The target was the NADH-FMN oxidoreductase RutF, a flavin reductase of the DIM6/NTAB family from Actinomycetes.

Target sequence: MDEFEDPKTLRRVFGTFATGVTVVTVGGSAPHGMTANSFTSVSLDPPLVLVCVGRDASMHGHLTKTGAFGVSVLAADQEDVARHFASRWRPAGHAQFDAVDWVPGTRIDAPLIGGALARFECTLWRTYDGGDHTIFLGRLLATDGPAGRNALLFLNGTFHALEHSGLSA

Starting nanobody, numbered sequentially along the chain: QVQLVESGGGLVQPGGSLRLSCAASGFTIDDYGMYWVRQAPGKGPEWLSHMSFDGGTIKYTDSVKGRFTISRDNAKNTLYLQMNSLKPDDTAVYYCVALYMYHSAFLYWGQGTQVTVSS

Co-folded model of the target and the binder:
């Protein structure tokens, strides 16, 4: 593979794998959210998920400090939420969530996105070195969903709305 | 370093046309989702149009559909917005925006170019 020296080529190839879109959240006195597509399920027993977070992202420090996080899987009509938590202009702390519909977690104090397809509340289980990212494994404390809503997808560098699958004809 | 530089704005009469350009450096535009966004005085940003990195998905908001056309030239690393049938309500600063997604998302914004539609 001639192109391992060019991260742009790798990212283009990686981007052909369609994903859902999530917002990863932490609570406490300075809550924070980050749009991410690195979420995956890991295990049913124990119930584990993971997210990969860049070592330079503000969320990396937040996850390390709090040891607890929420994950909200975005619905097809929530692209504006995905853009909000991708914006460098979002305010710090509680004000970051003034522009979105959210609810507090039942087991952790992290904000969870209202209207999401599914929501997860996690404690940090373990971390692993992922090169320029850290792999954060979370043990599930609570889950909410699935809602009967279509997923927001990310593919080939852009968001796609998956149409609702509840066809009557 | 990632940079987006818009140009081609100016003063135009109602019914006129302009073509905006967004020159990208520090990355290749065919690796990113690319957007045009405008912000009128005293209003929030309006996301007008976007194009997937392969050019296969193009979308427009209703207010510009049929009047504006997004396109790109990969050899010049430049995104374009052709704006026809301009109206006074199209007066705004127009921004080029790139969506970076690798495990987490970031938006890169240009400096903007002013478009004024006035008789």
């Amino acid at each position: 593979m001639d192109e391992f020296e060019d991260p742009k080529t790798l990212r283009r190839v990686f981007g052909t794998f369609a994903t859902g879109v999530t917002v990863v959240t932490v609570g406490g006195s300075a809550p924070h959210g980050m749009t991410a597509n690195s979420f995956t399920s890991v295990s049913l027993d124990p119930p584990l998920v993971l997210v990969c977070v860049g070592r330079d992202a503000s969320m990396h420090g937040h996850l390390t400090k709090t040891g607890a996080f929420g994950v909200s899987v975005l619905a097809a009509d929530q692209e504006d939420v995905a853009r909000h938590f991708a914006s460098r202009w979002r305010p710090a702390g509680h004000a970051q969530f003034d522009a979105v519909d959210w609810v507090p977690g039942t087991r952790i104090d992290a904000p969870l996105i209202g209207g999401a397809l599914a929501r997860f509340e996690c404690t940090l289980w373990r971390t692993y070195d992922g090169g320029d990212h850290t792999i954060f494994l979370g043990r599930l404390l609570a889950t909410d969903g699935p809602a009967g809503r279509n997923a927001l997808l990310f593919l080939n560098g852009t968001f796609h709305a998956l149409e609702h699958s509840g066809l009557s004809a | 370093q990632v940079q987006l530089v818009e140009s081609g704005g100016g003063l135009v009469q109602p019914g006129g046309s302009l073509r905006l350009s967004c020159a990208a450096s520090g990355f290749t535009i065919d690796d990113y989702g690319m957007y045009w966004v405008r912000q009128a005085p005293g209003k929030g940003p309006e996301w007008l149009s976007h194009m997937s990195f392969d050019g296969g998905t193009i979308k427009y908001t209703d207010s510009v559909k049929g009047r504006f056309t997004i396109s790109r030239d990969n050899a010049k690393n430049t995104l374009y917005l052709q704006m026809n049938s301009l109206k006074p309500d199209d007066t705004a600063v127009y921004y080029c925006v790139a969506l970076y997604m690798y495990h987490s998302a970031f938006l890169y914004w240009g400096q903007g170019t002013q478009v004024t539609v006035s008789s």

Every structure and binding outcome you will meet here was computed rather than measured.

## Variant 1: CDR2

Mutating the binder's Phe53 to Gln and Asp54 to Asn was predicted to leave binding about the same. Like the ring before it, Gln53 lay against the target's Arg12, Asn156 and Gly157, and it added a hydrogen bond to the Arg12 backbone. Asn54 settled against Asn156, but the binder's His50 lost a hydrogen bond. The starting design remained our template.

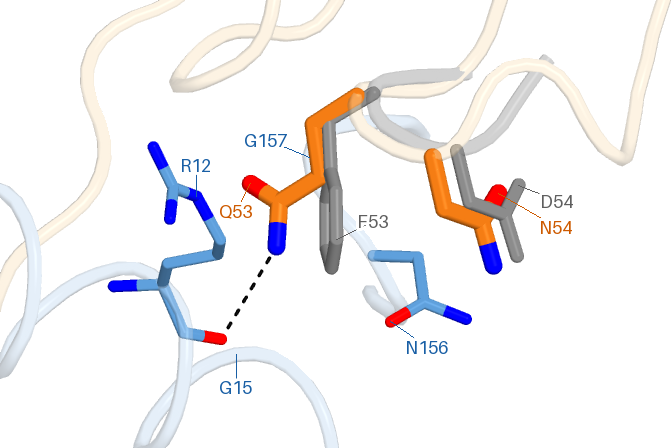
Phe53 to Gln and Asp54 to Asn, with old side chains gray, new ones orange, and target residues including Arg12 and Asn156 blue. Each close-up shows one of several predicted models, with close polar atoms joined by dashes; a bond that most other predictions lack is treated as absent in the text.

## Variant 2: CDR3

When we mutated Ala105 to Lys and Phe106 to Leu, predicted affinity fell sharply, and we kept the template. Ala105 had sat against the target's Thr35, bonded backbone to backbone, while Phe106 only grazed Ala86. A charge may fit poorly at 105, but the variant could not be placed reliably, so that is a guess.

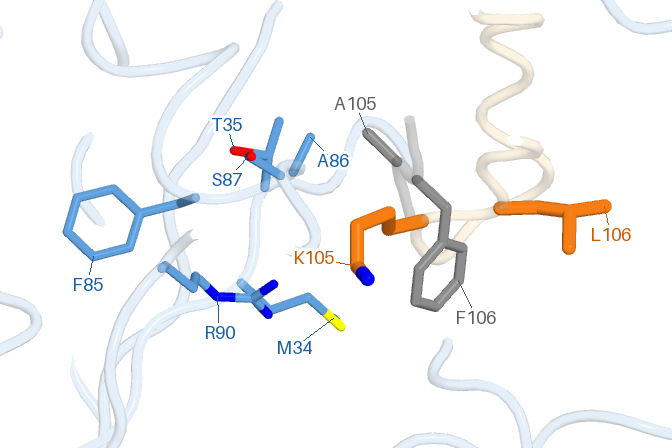
Ala105 to Lys and Phe106 to Leu, near the target's Thr35 and Ala86.

## Variant 3: CDR1 and CDR2

Next came Tyr32 to Pro with Asp54 to Asn, giving a binder predicted to be about as tight as the template, which stayed. Neither position made much contact before or after. Nearby, CDR1 gained bonds to the target's Lys8 while losing others to Arg12 and Gly157, apparently an even trade.

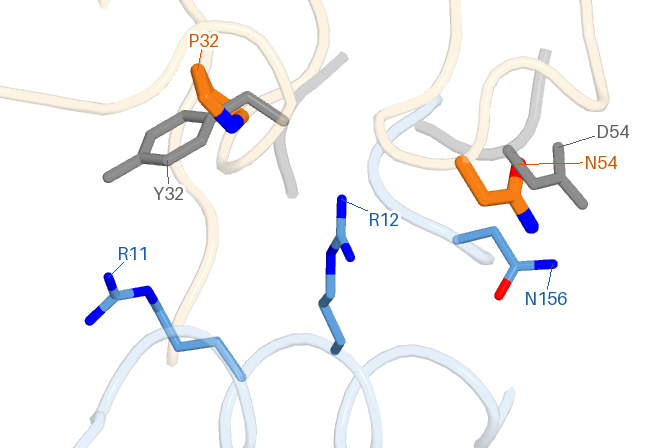
Tyr32 to Pro and Asp54 to Asn, with the target's Arg11, Arg12 and Asn156.

## Variant 4: CDR3

Following Tyr102 to Asp and Leu107 to Met, the modelled complex showed essentially unchanged binding. Tyr102 had rested on the target's Arg11, Phe14 and His133. Aspartate kept only Arg11, now with a salt bridge that perhaps compensated. Met107 still touched the target's Ala86 but lost the backbone bond there and the contact with Arg83. Neither mutation was kept.

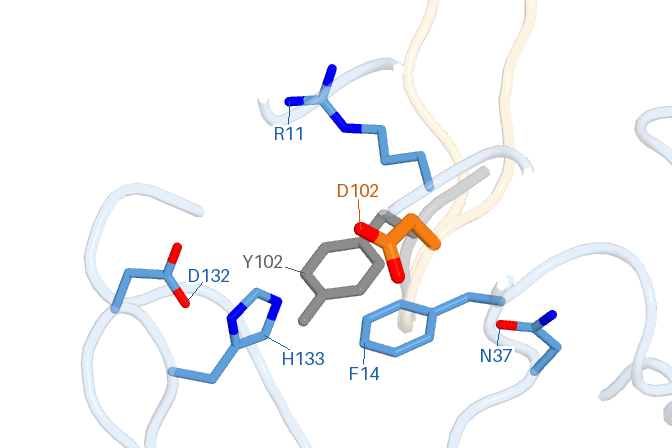
Tyr102 to Asp, beside the target's Arg11, Phe14 and His133.

## Variant 5: CDR2 and CDR3

The variant with Asp54 to Ser and Leu99 to Asp looked far weaker in the prediction and was dropped. It gave no trustworthy binding geometry, but consider what it replaced. Asp54 was peripheral, whereas Leu99 lay on the target's Phe154 and Phe159. Burying a carboxylate against those rings is costly, making position 99 the likelier culprit.

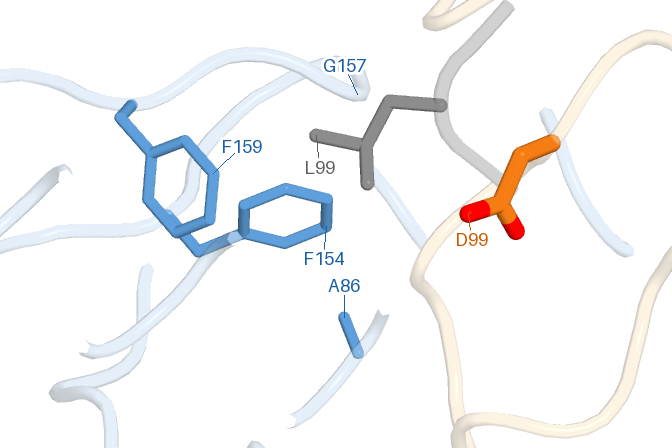
Leu99 to Asp, with the target's Phe154 and Phe159.

## Variant 6: CDR2 and CDR3

Together, Asp54 to Leu, Tyr100 to Asp, Ser104 to Trp and Ala105 to Leu were predicted to weaken binding, so the template stood. Leu54 found no partner, but Asp100 formed a salt bridge with the target's Arg11. Trp104 spread beyond Met34 to Cys52 and Val53, and Leu105 reached Ala86 and Phe159. Meanwhile, the binder's Asp30, Gly33 and Leu107 lost backbone hydrogen bonds, so the added bulk may have disturbed the fit.

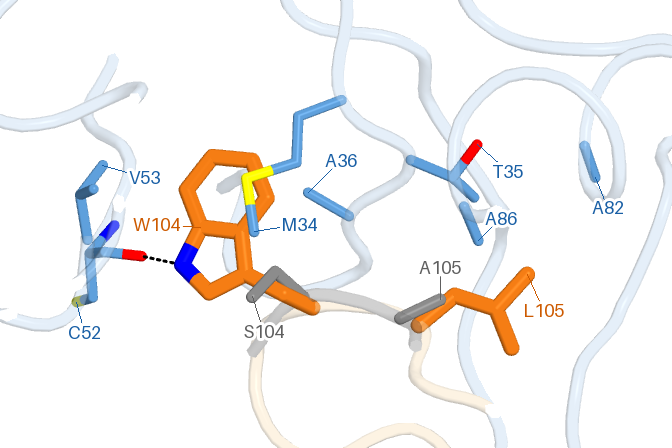
Ser104 to Trp and Ala105 to Leu, among the target's Met34, Thr35, Cys52 and Ala86.

## Variant 7: CDR3

When we mutated Ser104 to Glu and Phe106 to Arg, predicted affinity rose, and this became the template. Glu104 kept serine's contact with the target's Met34 and added hydrogen bonds to His133 and the Gly54 backbone. Where phenylalanine had done little, Arg106 formed a salt bridge with the target's Asp56, possibly also easing that residue's repulsion of Glu104. We cannot split the credit between them.

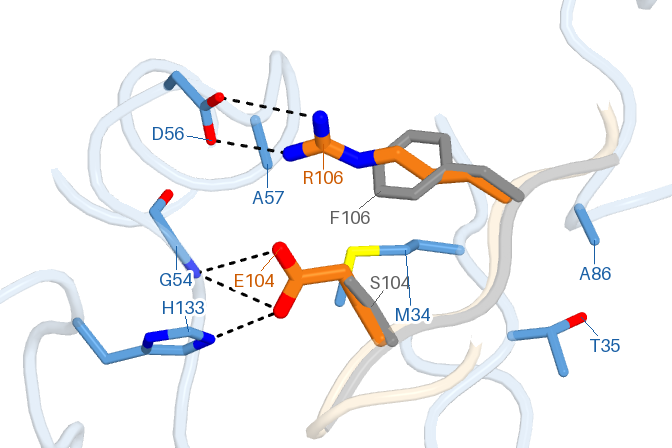
Ser104 to Glu and Phe106 to Arg, near the target's Gly54, Asp56 and His133.

## Variant 8: All three loops

Here we evaluated Phe27 to Gln, Phe53 to Arg and Tyr102 to Phe, and the binder was predicted to be tighter. All three were carried forward, although the contacts do not explain the gain. Position 27 stayed off the interface, and Arg53 brought a like charge close to the target's Arg12. Phe102 kept tyrosine's contacts with the target's Arg11, Phe14 and His133, suggesting the hydroxyl was dispensable.

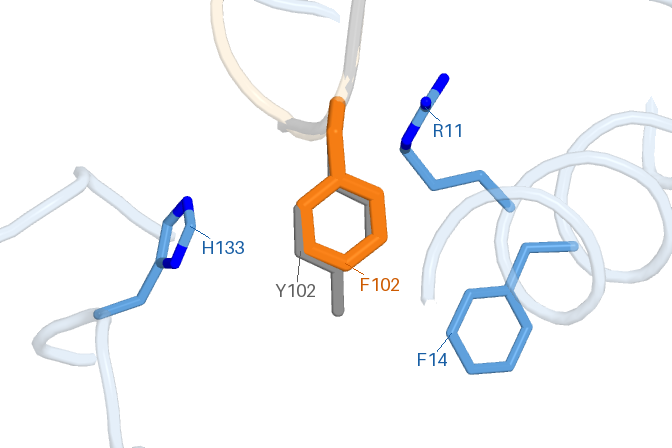
Tyr102 to Phe, with the target's Arg11, Phe14 and His133.

## Variant 9: CDR2 and CDR3

Following His50 to Tyr and Met101 to Phe, computed binding improved, and both joined the template. Histidine had by now merely touched the target's Thr158, whereas Tyr50 hydrogen-bonded to it and to the Gly157 backbone. Phe101 retained methionine's contacts with the target's Asn37, Phe154 and Phe159 and added Val21, Thr35 and Ala36. A ring plausibly filled this largely nonpolar site better, though either mutation could have helped.

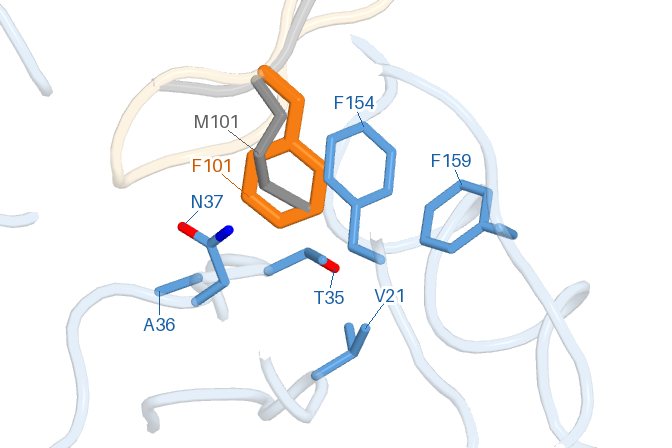
Met101 to Phe, among the target's Val21, Asn37, Phe154 and Phe159.

## Variant 10: CDR3

With Glu104 to Tyr, Ala105 to Asn, Leu107 to Phe and Tyr108 to Gly, the modelled binder appeared much weaker, and we set it aside. Tyr104 exchanged hydrogen bonds to the target's Gly54 and His133 for one to Asp56, while Asn105 kept alanine's contacts. Phe107 lost the backbone bond to the target's Ala86, and Gly108 gave up Arg88. Glycine may also have loosened the loop.

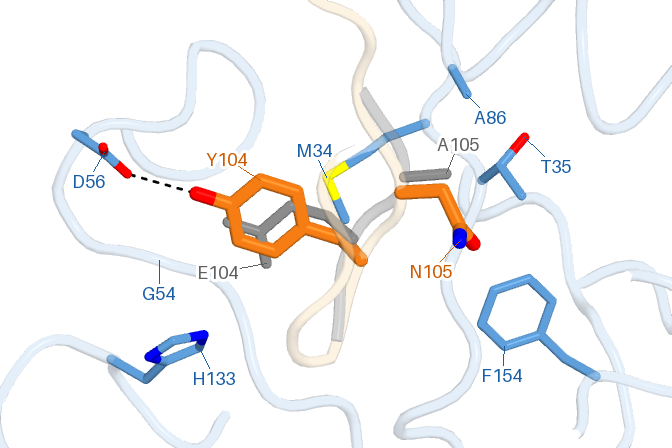
Glu104 to Tyr and Ala105 to Asn, near the target's Thr35, Asp56 and His133.

## Variant 11: CDR2 and CDR3

Arg53 to Lys with Ala105 to Leu was predicted to make little difference to binding, and the template stayed. Lys53 no longer crowded the target's Arg12. Leu105 kept the bond to Thr35 and again reached Ala86 and Phe159, while the binder's Asp30 and Leu107 again lost backbone bonds. Leucine therefore seemed tolerable at 105, without an evident benefit.

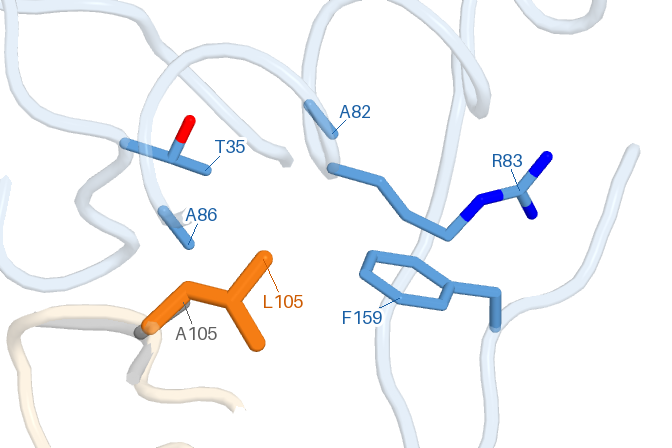
Ala105 to Leu, with the target's Thr35, Ala86 and Phe159.

## Variant 12: CDR3

When we mutated Glu104 to Gly and Arg106 to Glu, predicted affinity held, and we retained the template. Glycine gave up glutamate's hydrogen bonds but also its repulsion from the target's Asp56. Position 106 switched its salt bridge from the target's Asp56 to Arg88. Notice that with both charges within reach, either sign could find a partner.

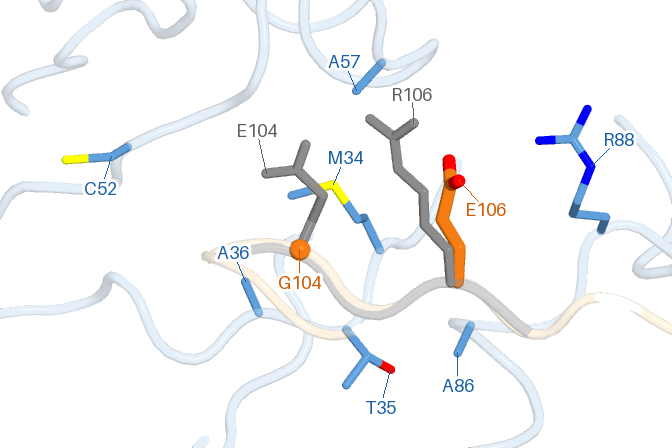
Glu104 to Gly and Arg106 to Glu, near the target's Met34 and Arg88.

## Variant 13: CDR3

The next variant combined Glu104 to Ile, Ala105 to Trp and Leu107 to Thr, and was predicted to bind far more loosely, so it was discarded. Ile104 lost glutamate's hydrogen bonds, and Thr107 lost the target's Arg83 and Ser87. Trp105 extended onto the target's Phe154 and Phe159, while the binder's Leu99 lost both. The tryptophan seemingly displaced an existing contact.

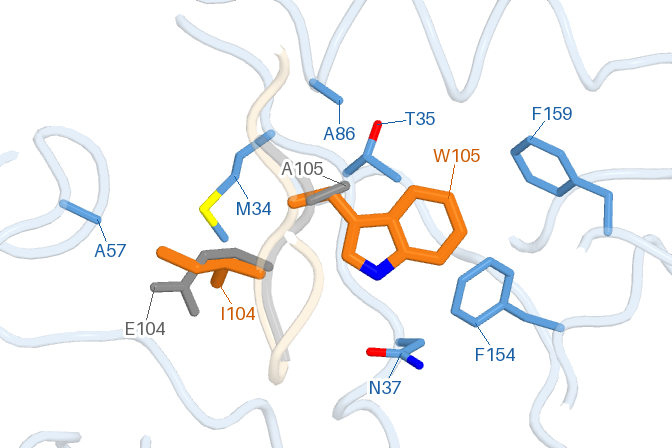
Glu104 to Ile and Ala105 to Trp, among the target's Met34, Phe154 and Phe159.

## Variant 14: CDR1 and CDR3

Following Gln27 to Phe, Tyr32 to His, Tyr35 to Trp and Tyr100 to Gln, modelled binding improved, and all four entered the template. Trp35 lay on the target's Arg83 as tyrosine had, perhaps offering the cation a broader aromatic face. The other three had no lasting target contact, and position 100 actually lost its hydrogen bond to Arg11, so the reason for the gain remained unclear.

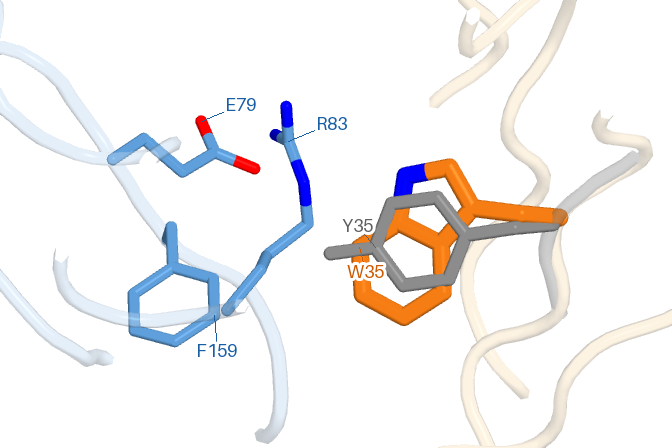
Tyr35 to Trp, beside the target's Glu79, Arg83 and Phe159.

## Variant 15: CDR1 and CDR3

With Asp30 to Glu, His103 to Tyr and Leu107 to Val, the binder looked far weaker in the model, and the template stood. Despite keeping its charge, Glu30 lost the target's Lys8 and Arg12, and the neighboring Asp31 lost its salt bridge to Arg11. Tyr103 preserved histidine's contacts, while the shorter Val107 lost the target's Arg83 and the backbone bond to Ala86. Side-chain length may have mattered at both 30 and 107.

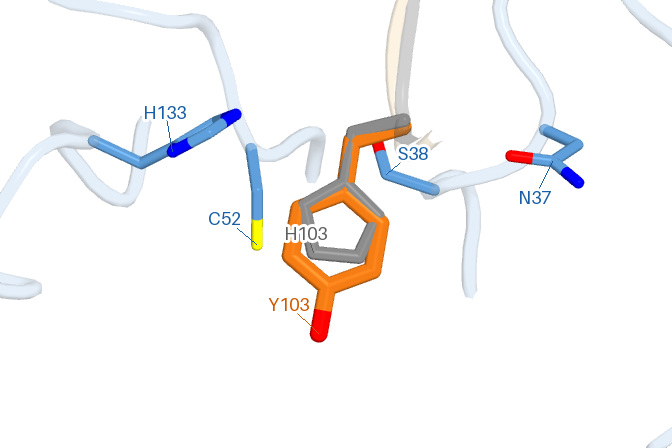
His103 to Tyr, with the target's Asn37, Ser38, Cys52 and His133.

## Variant 16: CDR1 and CDR2

Asp31 to His with Tyr50 to Trp was predicted to weaken binding greatly, and neither was kept. His31 replaced salt bridges to the target's Arg11 and Arg12 with a hydrogen bond to Arg12, and the binder's Thr28 and Asp30 both let go of Lys8. Trp50 maintained tyrosine's contacts with the target's Thr158, so the lost charge was the likelier cause.

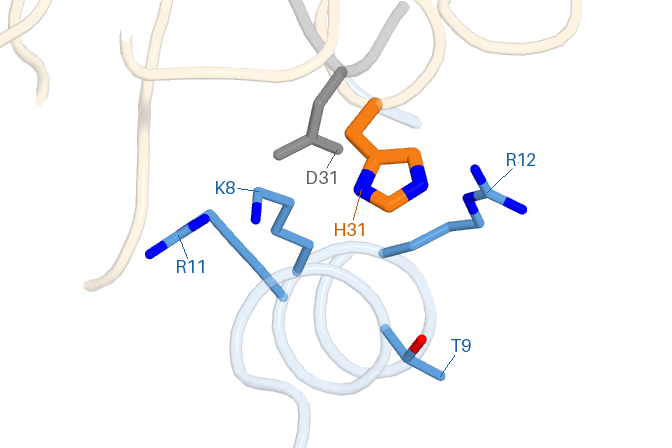
Asp31 to His, near the target's Lys8, Arg11 and Arg12.

## What the predictions favored

Variant 14 was the best design overall, with a confidently modelled interface and far stronger predicted binding than the start.

Its sequence: QVQLVESGGGLVQPGGSLRLSCAASGFTIDDHGMWWVRQAPGKGPEWLSYMSRDGGTIKYTDSVKGRFTISRDNAKNTLYLQMNSLKPDDTAVYYCVALQFFHEARLYWGQGTQVTVSS

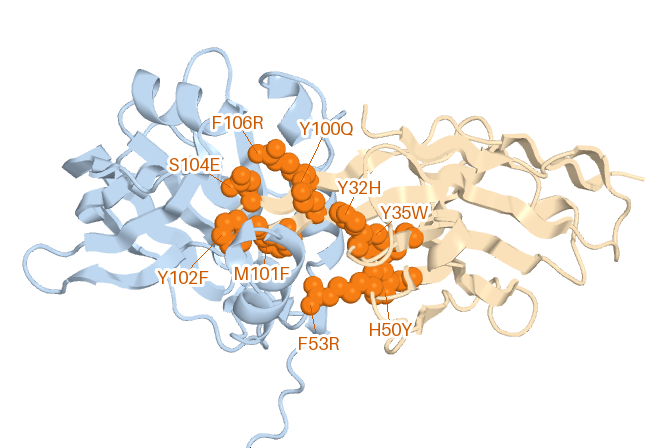
The final complex, with the target pale blue, the binder pale orange, and side chains that differ from the start as orange spheres.

So what did this target want? The predictions favored short acidic side chains at binder positions 30 and 31, facing the target's Lys8, Arg11 and Arg12. They favored nonpolar Leu99 and Phe101 against the target's Phe154 and Phe159, with Phe102 on Phe14. Tyr50 offered a hydrogen bond to the target's Thr158, while Trp35 and the framework's Trp47 covered Arg83.

The binder's His103, Ala105 and Leu107 anchored CDR3 through backbone bonds to the target's Asn37, Thr35 and Ala86. Position 106 suited a charge that could pair with the target's Asp56 or Arg88, and binder positions 32, 53 and 54 seemed permissive.

Since mutations always came in groups, the warnings are inferences. The predictions argued against disturbing the binder's two CDR1 aspartates, putting a charge at 99, or placing large hydrophobic residues at 104. They also disfavored lysine or tryptophan at 105, and replacing Leu107 with valine, threonine or phenylalanine.